The target is a LexA family protein from Tepidiforma, possibly a single domain of it.

Target sequence: MRPLVSDLELLRAIAAHIEEHGVPPTYRELAQRVGIRHVSVAFYGTCRLIDRGWVRMAWFARSRAIRITDAGRAALDSATPAEVTA

Starting nanobody binder, numbered sequentially rather than by an antibody scheme: EVQLVESGGGLVQPGGSLRLSCTASGMTSDDYVIGWYRQAPGNQRELAATIMSFGLTIYADSVKGRFTISRDKNTVYLQMNSLKPEDTAVYYCHLFDLGGGPDEIQYWGQGTQVTVSS

Predicted structure:
């Protein structure tokens, strides 16, 4: 099955939600943000990010447990286009 | 309130097998994900295997081909074959409620120790 959203796009969506709202997204919010119909598919995609080491699950959190790792932040930074002012 | 009861851990030699079980109760819907995370001393808790309500399975790369997750109603099983010392960890049953409200609560079992040593 071809994923609807790439791993990098999903990571960007998580980061963007945190920037806008100050908290990690729920899987439902993440699914809505990236146009995924089923929440379980967003959960599955997040598991791929966990396996890549870009995201981790904060086991001590009751909810909103997605956390971007240093590796995930680095991946976002390396994918960011150079600013026009250069 | 969701409760998770784990069993099946123990001490085995490298190359051995164990089967973990986790029985879930107290769910308010059938739309949940249930599976196993593991935590070795000094490490973060990491995904081992999970199974969705419609049967899709997810495995960490480190266990693919050796572990098999399955479900019978509200009980999930993790068959662990060809065990290695690196598999030594506390294994936690984990349930995530996909059909819940805006909070999407996650639940954890108390953990069961798996030790792979000669």
């Amino acid at each position: 099955m071809r994923p609807l959203v790439s791993d990098l796009e999903l990571l960007r969506a998580i980061a963007a939600h945190i920037e806008e709202h100050g908290v990690p997204p729920t899987y439902r919010e993440l699914a809505q943000r990236v146009g995924i119909r089923h929440v379980s598919v967003a959960f599955y995609g997040t598991c791929r990010l966990i396996d890549r080491g870009w995201v981790r699950m904060a086991w001590f959190a009751r909810s909103r447990a997605i956390r971007i790792t240093d590796a995930g932040r680095a991946a976002l930074d390396s994918a960011t286009p150079a600013e026009v002012t250069a | 309130e969701v409760q998770l009861v784990e069993s099946g851990g123990g001490l085995v030699q490298p190359g051995g097998s164990l089967r973990l079980s986790c029985t879930a109760s107290g769910m308010t819907s059938d739309d949940y994900v249930i599976g196993w995370y593991r935590q070795a001393p000094g490490n973060q808790r990491e995904l081992a295997a999970t199974i969705m309500s419609f049967g899709l399975t997810i495995y960490a790369d480190s266990v693919k081909g050796r572990f098999t997750i399955s479900r019978d109603k509200n009980t999930v099983y993790l068959q662990m074959n060809s065990l290695k010392p690196e598999d030594t960890a506390v294994y936690y049953c984990h349930l995530f409620d996909l059909g819940g409200g805006p909070d999407e609560i996650q639940y954890w079992g108390q953990g069961t120790q798996v030790t792979v040593s000669s």

All structures and binding effects here are computed predictions, not measurements.

## Design 1

Should L98→F and D103→N, both in the binder's CDR3, go into affinity maturation? Yes; they are predicted to boost binding. F98 keeps leucine's contacts with target R28, V39 and S40, and its larger ring also reaches Y27 and F43, plausibly filling an aromatic patch. Position 103 stays peripheral, while binder D31 gains a salt bridge to target R28. The pair shares the credit and forms the new baseline.

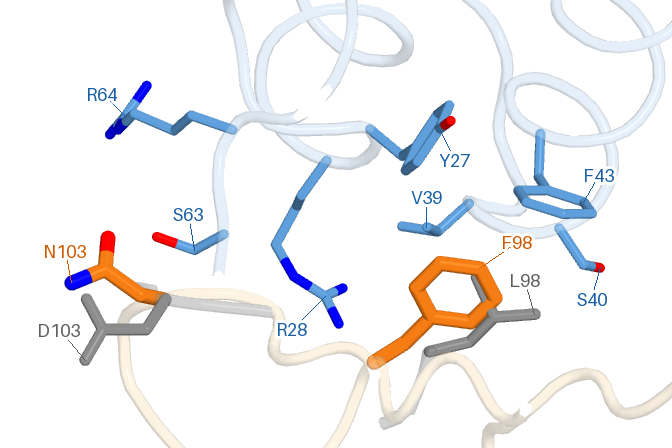
L98→F and D103→N near target Y27, F43 and S63, with old side chains gray, new ones orange and target residues blue. Each close-up shows one of several predicted models, with close polar atoms joined by dashes; the text follows the consensus of the predictions, so the two can differ.

## Design 2

Are L56→N and I58→A in CDR2 likely to gain or lose affinity? They are predicted to lose it. N56 still meets target Y44, but the alanine gives up Y44 and only grazes C47. Reduced hydrophobic cover may be the cost. The baseline stays.

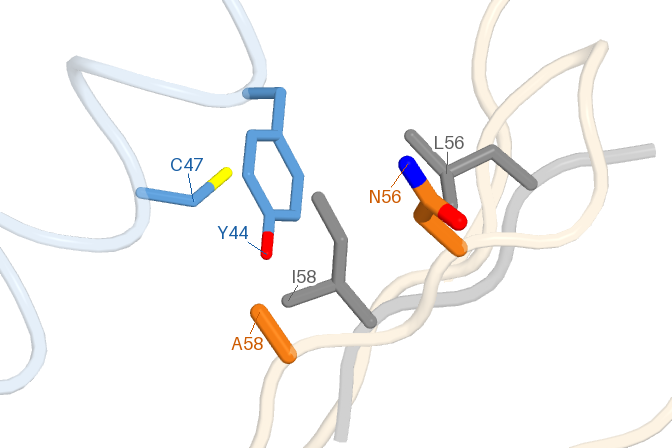
L56→N and I58→A beside target Y44 and C47.

## Design 3

Do G100→Y and I105→S in CDR3 weaken binding? No, they are predicted to strengthen it. Y100 brushes target R28, and S105 skims R62 as isoleucine did. The neighbors may matter more: binder G99 gains a backbone hydrogen bond to target R28, and binder E104 shifts a hydrogen bond from the backbone of R28 to that of R64. Both edits join the baseline.

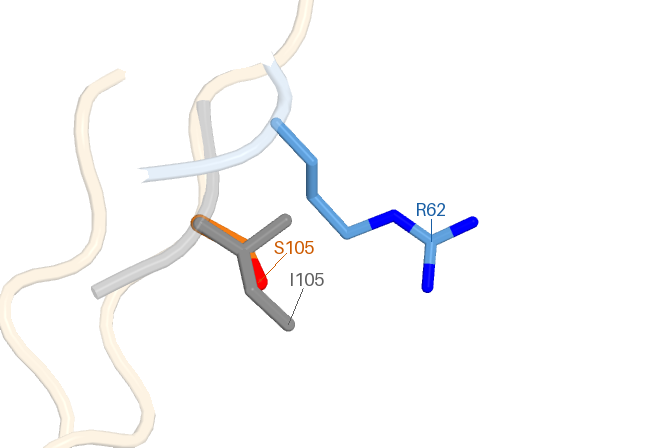
I105→S beside target R62.

## Design 4

Should F98→D be carried forward? No; it is predicted to undermine binding severely. The ring lay against target Y27, V39, S40 and F43, and with aspartate the binder cannot be placed reliably. A small, charged group probably suits this largely nonpolar patch poorly.

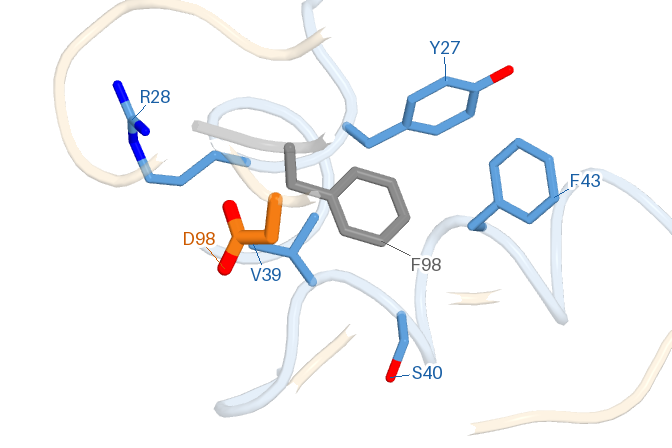
F98→D among target Y27, V39, S40 and F43.

## Design 5

Would D31→S in CDR1 and F96→W in CDR3 raise or lower affinity? Likely neither; predicted affinity holds. Serine gives up the salt bridge to target R28, while tryptophan keeps Y27, F43 and M57 and adds S63 and A65. A loss and a gain may cancel, or both may be minor. The baseline is unchanged.

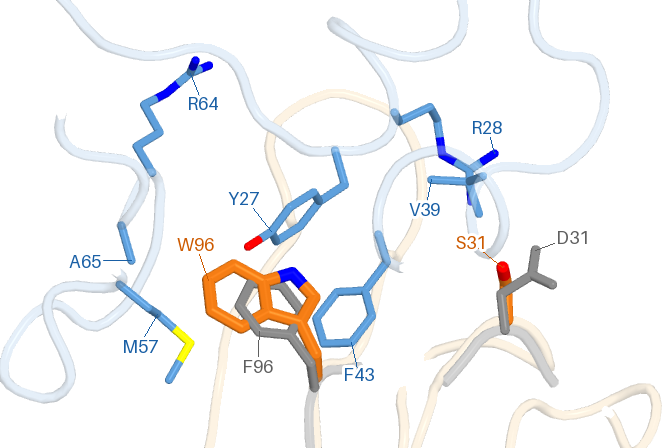
D31→S and F96→W near target R28, Y27, F43 and M57.

## Design 6

Does E104→D in CDR3 weaken binding? No, the prediction is stronger binding. Both acids touch target T26 and hydrogen-bond to the backbone of Y27 and R64. With aspartate, binder P102 also bonds to target R64, and binder N103 to S63 and R64, so the loop may sit more snugly. D104 enters the baseline.

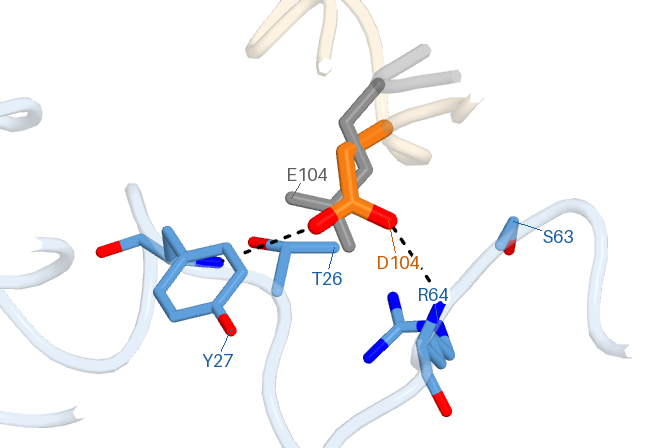
E104→D among target T26, Y27, S63 and R64.

## Design 7

Does S53→W in CDR2 belong in the next round? No; predicted binding falls sharply. Either residue only grazes target S40, and elsewhere binder Q106 trades a hydrogen bond to target W59's backbone for contact with M57. These small changes do not explain so large a loss. S53 stays.

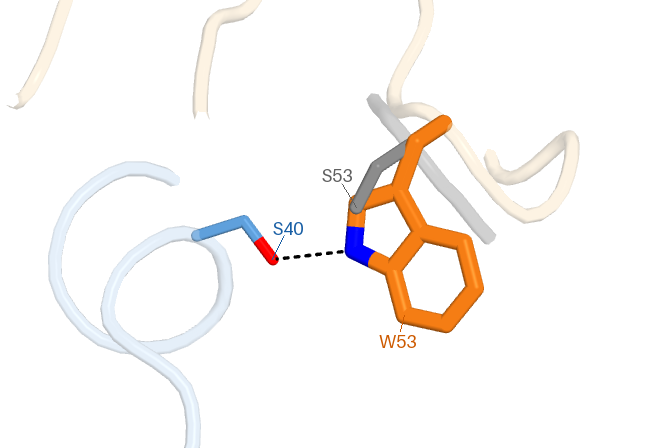
S53→W near target S40.

## Design 8

Is M52→D in CDR2 likely to gain or lose affinity? A gain is predicted. Methionine simply rested against target S40 and Y44. Aspartate hydrogen-bonds to S40, and the backbones of binder D52 and L56 both bond to target Y44. Pairing with these hydroxyl-bearing residues probably offers more than nonpolar contact alone. This becomes the baseline.

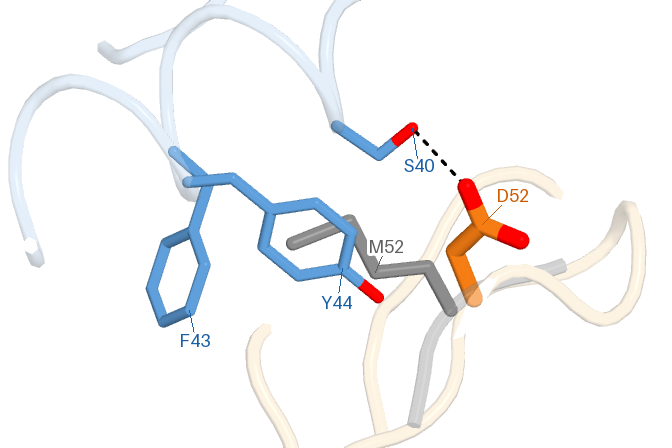
M52→D beside target S40, F43 and Y44.

## Design 9

Do V33→I in CDR1 and F54→Q in CDR2 weaken binding? Yes, according to the prediction. I33 touches target F43 and Y44 just as valine did, Q54 loses the ring's contact with target H38, and binder F96 slips off target M57 and A65. Either edit could be responsible, and neither is kept.

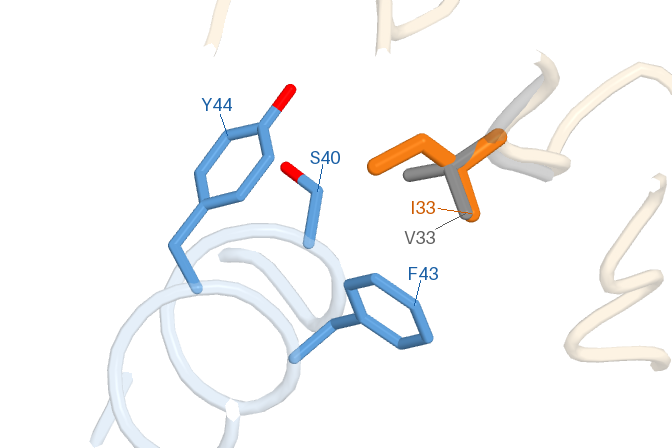
V33→I beside target S40, F43 and Y44.

## Design 10

Should D104→S go forward? No; it is expected to damage binding badly. In the baseline, aspartate hydrogen-bonds to target S63 and the backbone of Y27 and R64. Serine makes only faint contacts, and binder P102 and N103 lose their bonds to target R64 and S63, respectively. A short, neutral side chain seems unable to anchor the loop.

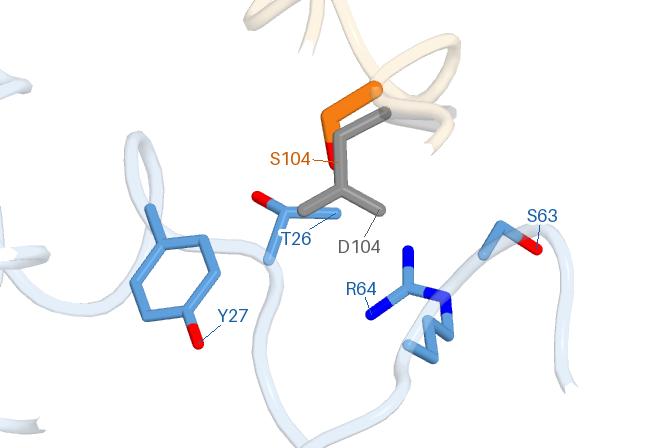
D104→S among target T26, Y27, S63 and R64.

## Design 11

Would D104→L raise or lower affinity? It is predicted to lower it greatly, and no dependable binding arrangement emerges. Leucine is close to aspartate in shape, but its side chain cannot accept hydrogen bonds from the target's backbone at Y27 and R64, which suggests shape alone is insufficient. D104 remains.

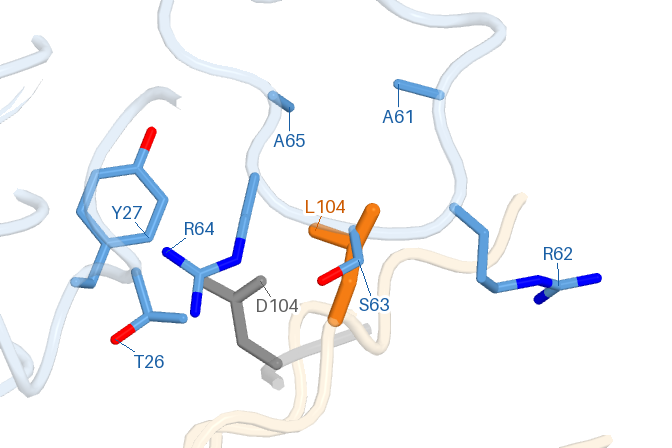
D104→L laid onto the earlier design's pose, near target T26, Y27, S63 and R64.

## Design 12

Does F54→N weaken binding? No, predicted binding looks unaffected. Asparagine loses the contact with target H38, which therefore seems dispensable. This points toward V33→I as the problem in design 9, though glutamine need not behave like asparagine. The baseline keeps F54.

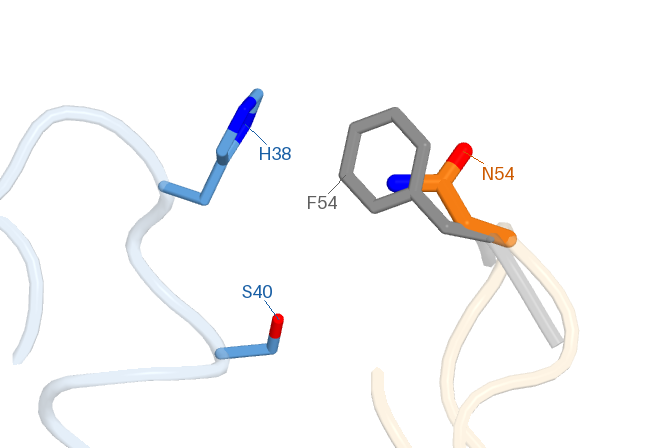
F54→N near target H38 and S40.

## Design 13

Should V33→F and L56→T be adopted? No; together they are predicted to cut binding steeply. F33 reaches target S40 as well as F43 and Y44, while binder D52 loses its hydrogen bonds to S40 and Y44. T56 still touches target Y44, but without leucine's backbone bond. The new ring may crowd D52 out, although threonine could share the blame.

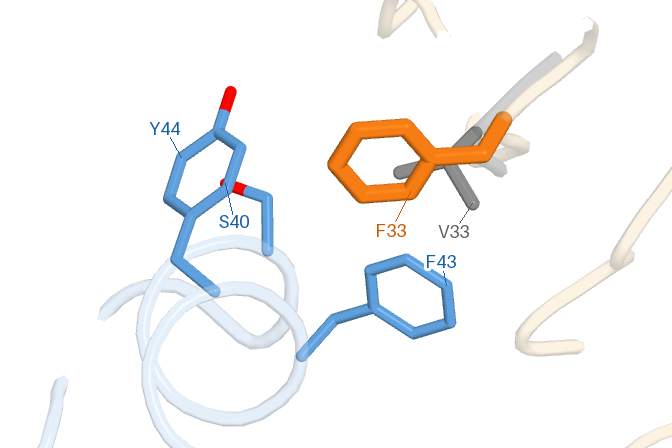
V33→F against target S40, F43 and Y44.

## Design 14

Are F98→G and G99→S likely to gain or lose affinity? A large loss is predicted, with the binder's placement left uncertain. Glycine removes the ring from target Y27, V39, S40 and F43, and serine may disturb the backbone that bonded to target R28. Design 4 suggests that losing the ring could be enough. Both edits are dropped.

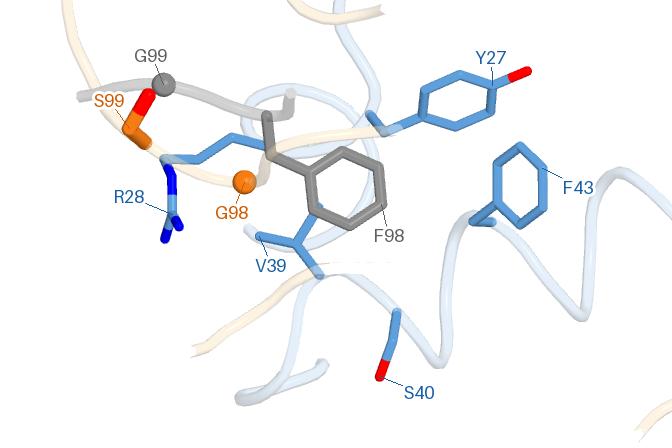
F98→G and G99→S near target Y27, R28, V39 and F43.

## Design 15

Do I58→S and Y100→N weaken binding? Yes, they are predicted to. S58 keeps target Y44 but loses C47, and N100 only brushes target R28, which the baseline's tyrosine now leans on. As in design 2, shrinking position 58 accompanies a loss, but again a second edit clouds the cause. The baseline stands.

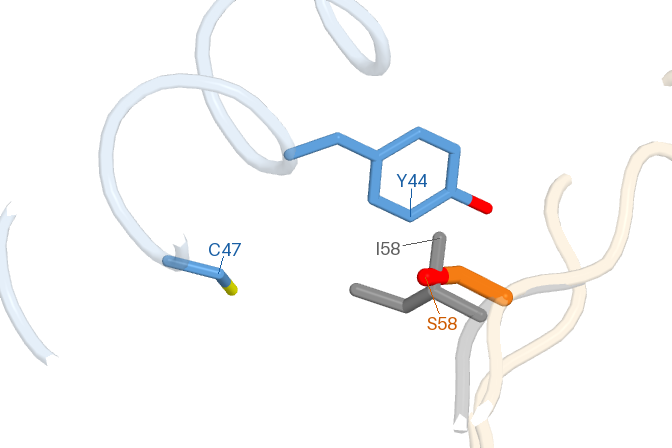
I58→S beside target Y44 and C47.

## Design 16

Should D104→E go into affinity maturation? It is optional; predicted binding hardly changes. Glutamate keeps the hydrogen bonds to the backbone of target Y27 and R64, though not those to S63. Design 6 favored aspartate in a different baseline, so that advantage is uncertain, and having an acid seems to matter more than its length. D104 is retained.

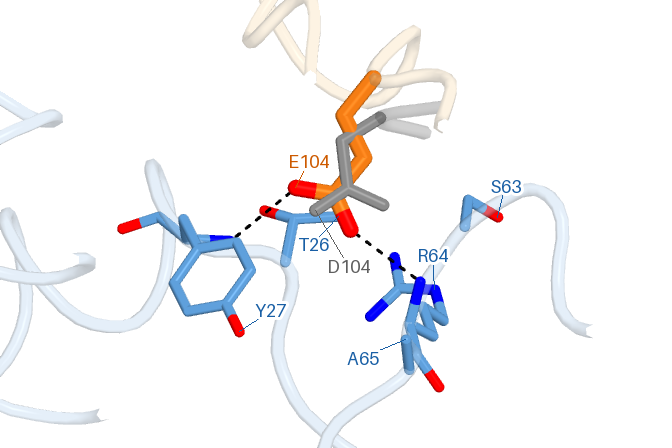
D104→E among target T26, Y27, S63 and R64.

## What the target wants

Design 8 is the best overall and is predicted to bind far better than the start, with a confidently modelled interface. It carries M52→D, L98→F, G100→Y, D103→N, E104→D and I105→S.

Final sequence: EVQLVESGGGLVQPGGSLRLSCTASGMTSDDYVIGWYRQAPGNQRELAATIDSFGLTIYADSVKGRFTISRDKNTVYLQMNSLKPEDTAVYYCHLFDFGYGPNDSQYWGQGTQVTVSS

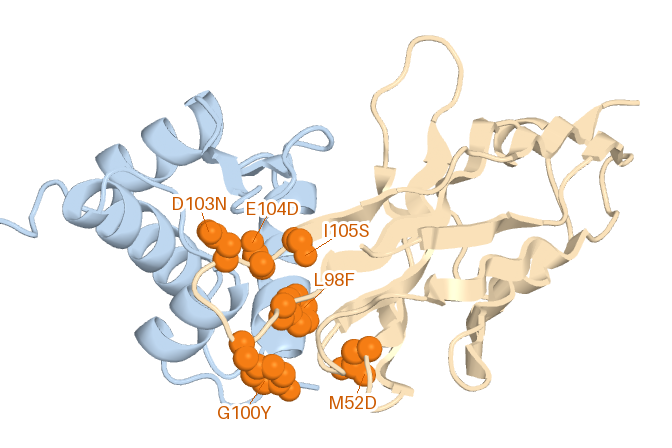
The final complex, with the target pale blue, the binder pale orange and side chains that differ from the start as orange spheres.

The predictions favor two anchors in the binder's CDR3: an aromatic ring at 98 against target Y27, V39 and F43, and an acid at 104 bonded to the backbone of target Y27 and R64. In CDR2 they favor aspartate at 52 for target S40 and Y44. With less certainty, they favor a compact valine at 33 and hydrophobic residues at 56 and 58 over the target's Y44 and C47 patch.

Binder F96, Q106 and W108 extend the modelled interface along the target's M57 to R62 stretch, while binder D31, G99 and Y100 engage target R28. Position 54 tolerates asparagine. The predictions argue against a charged or tiny residue at 98, serine or leucine at 104, tryptophan at 53 and, probably, extra bulk at 33.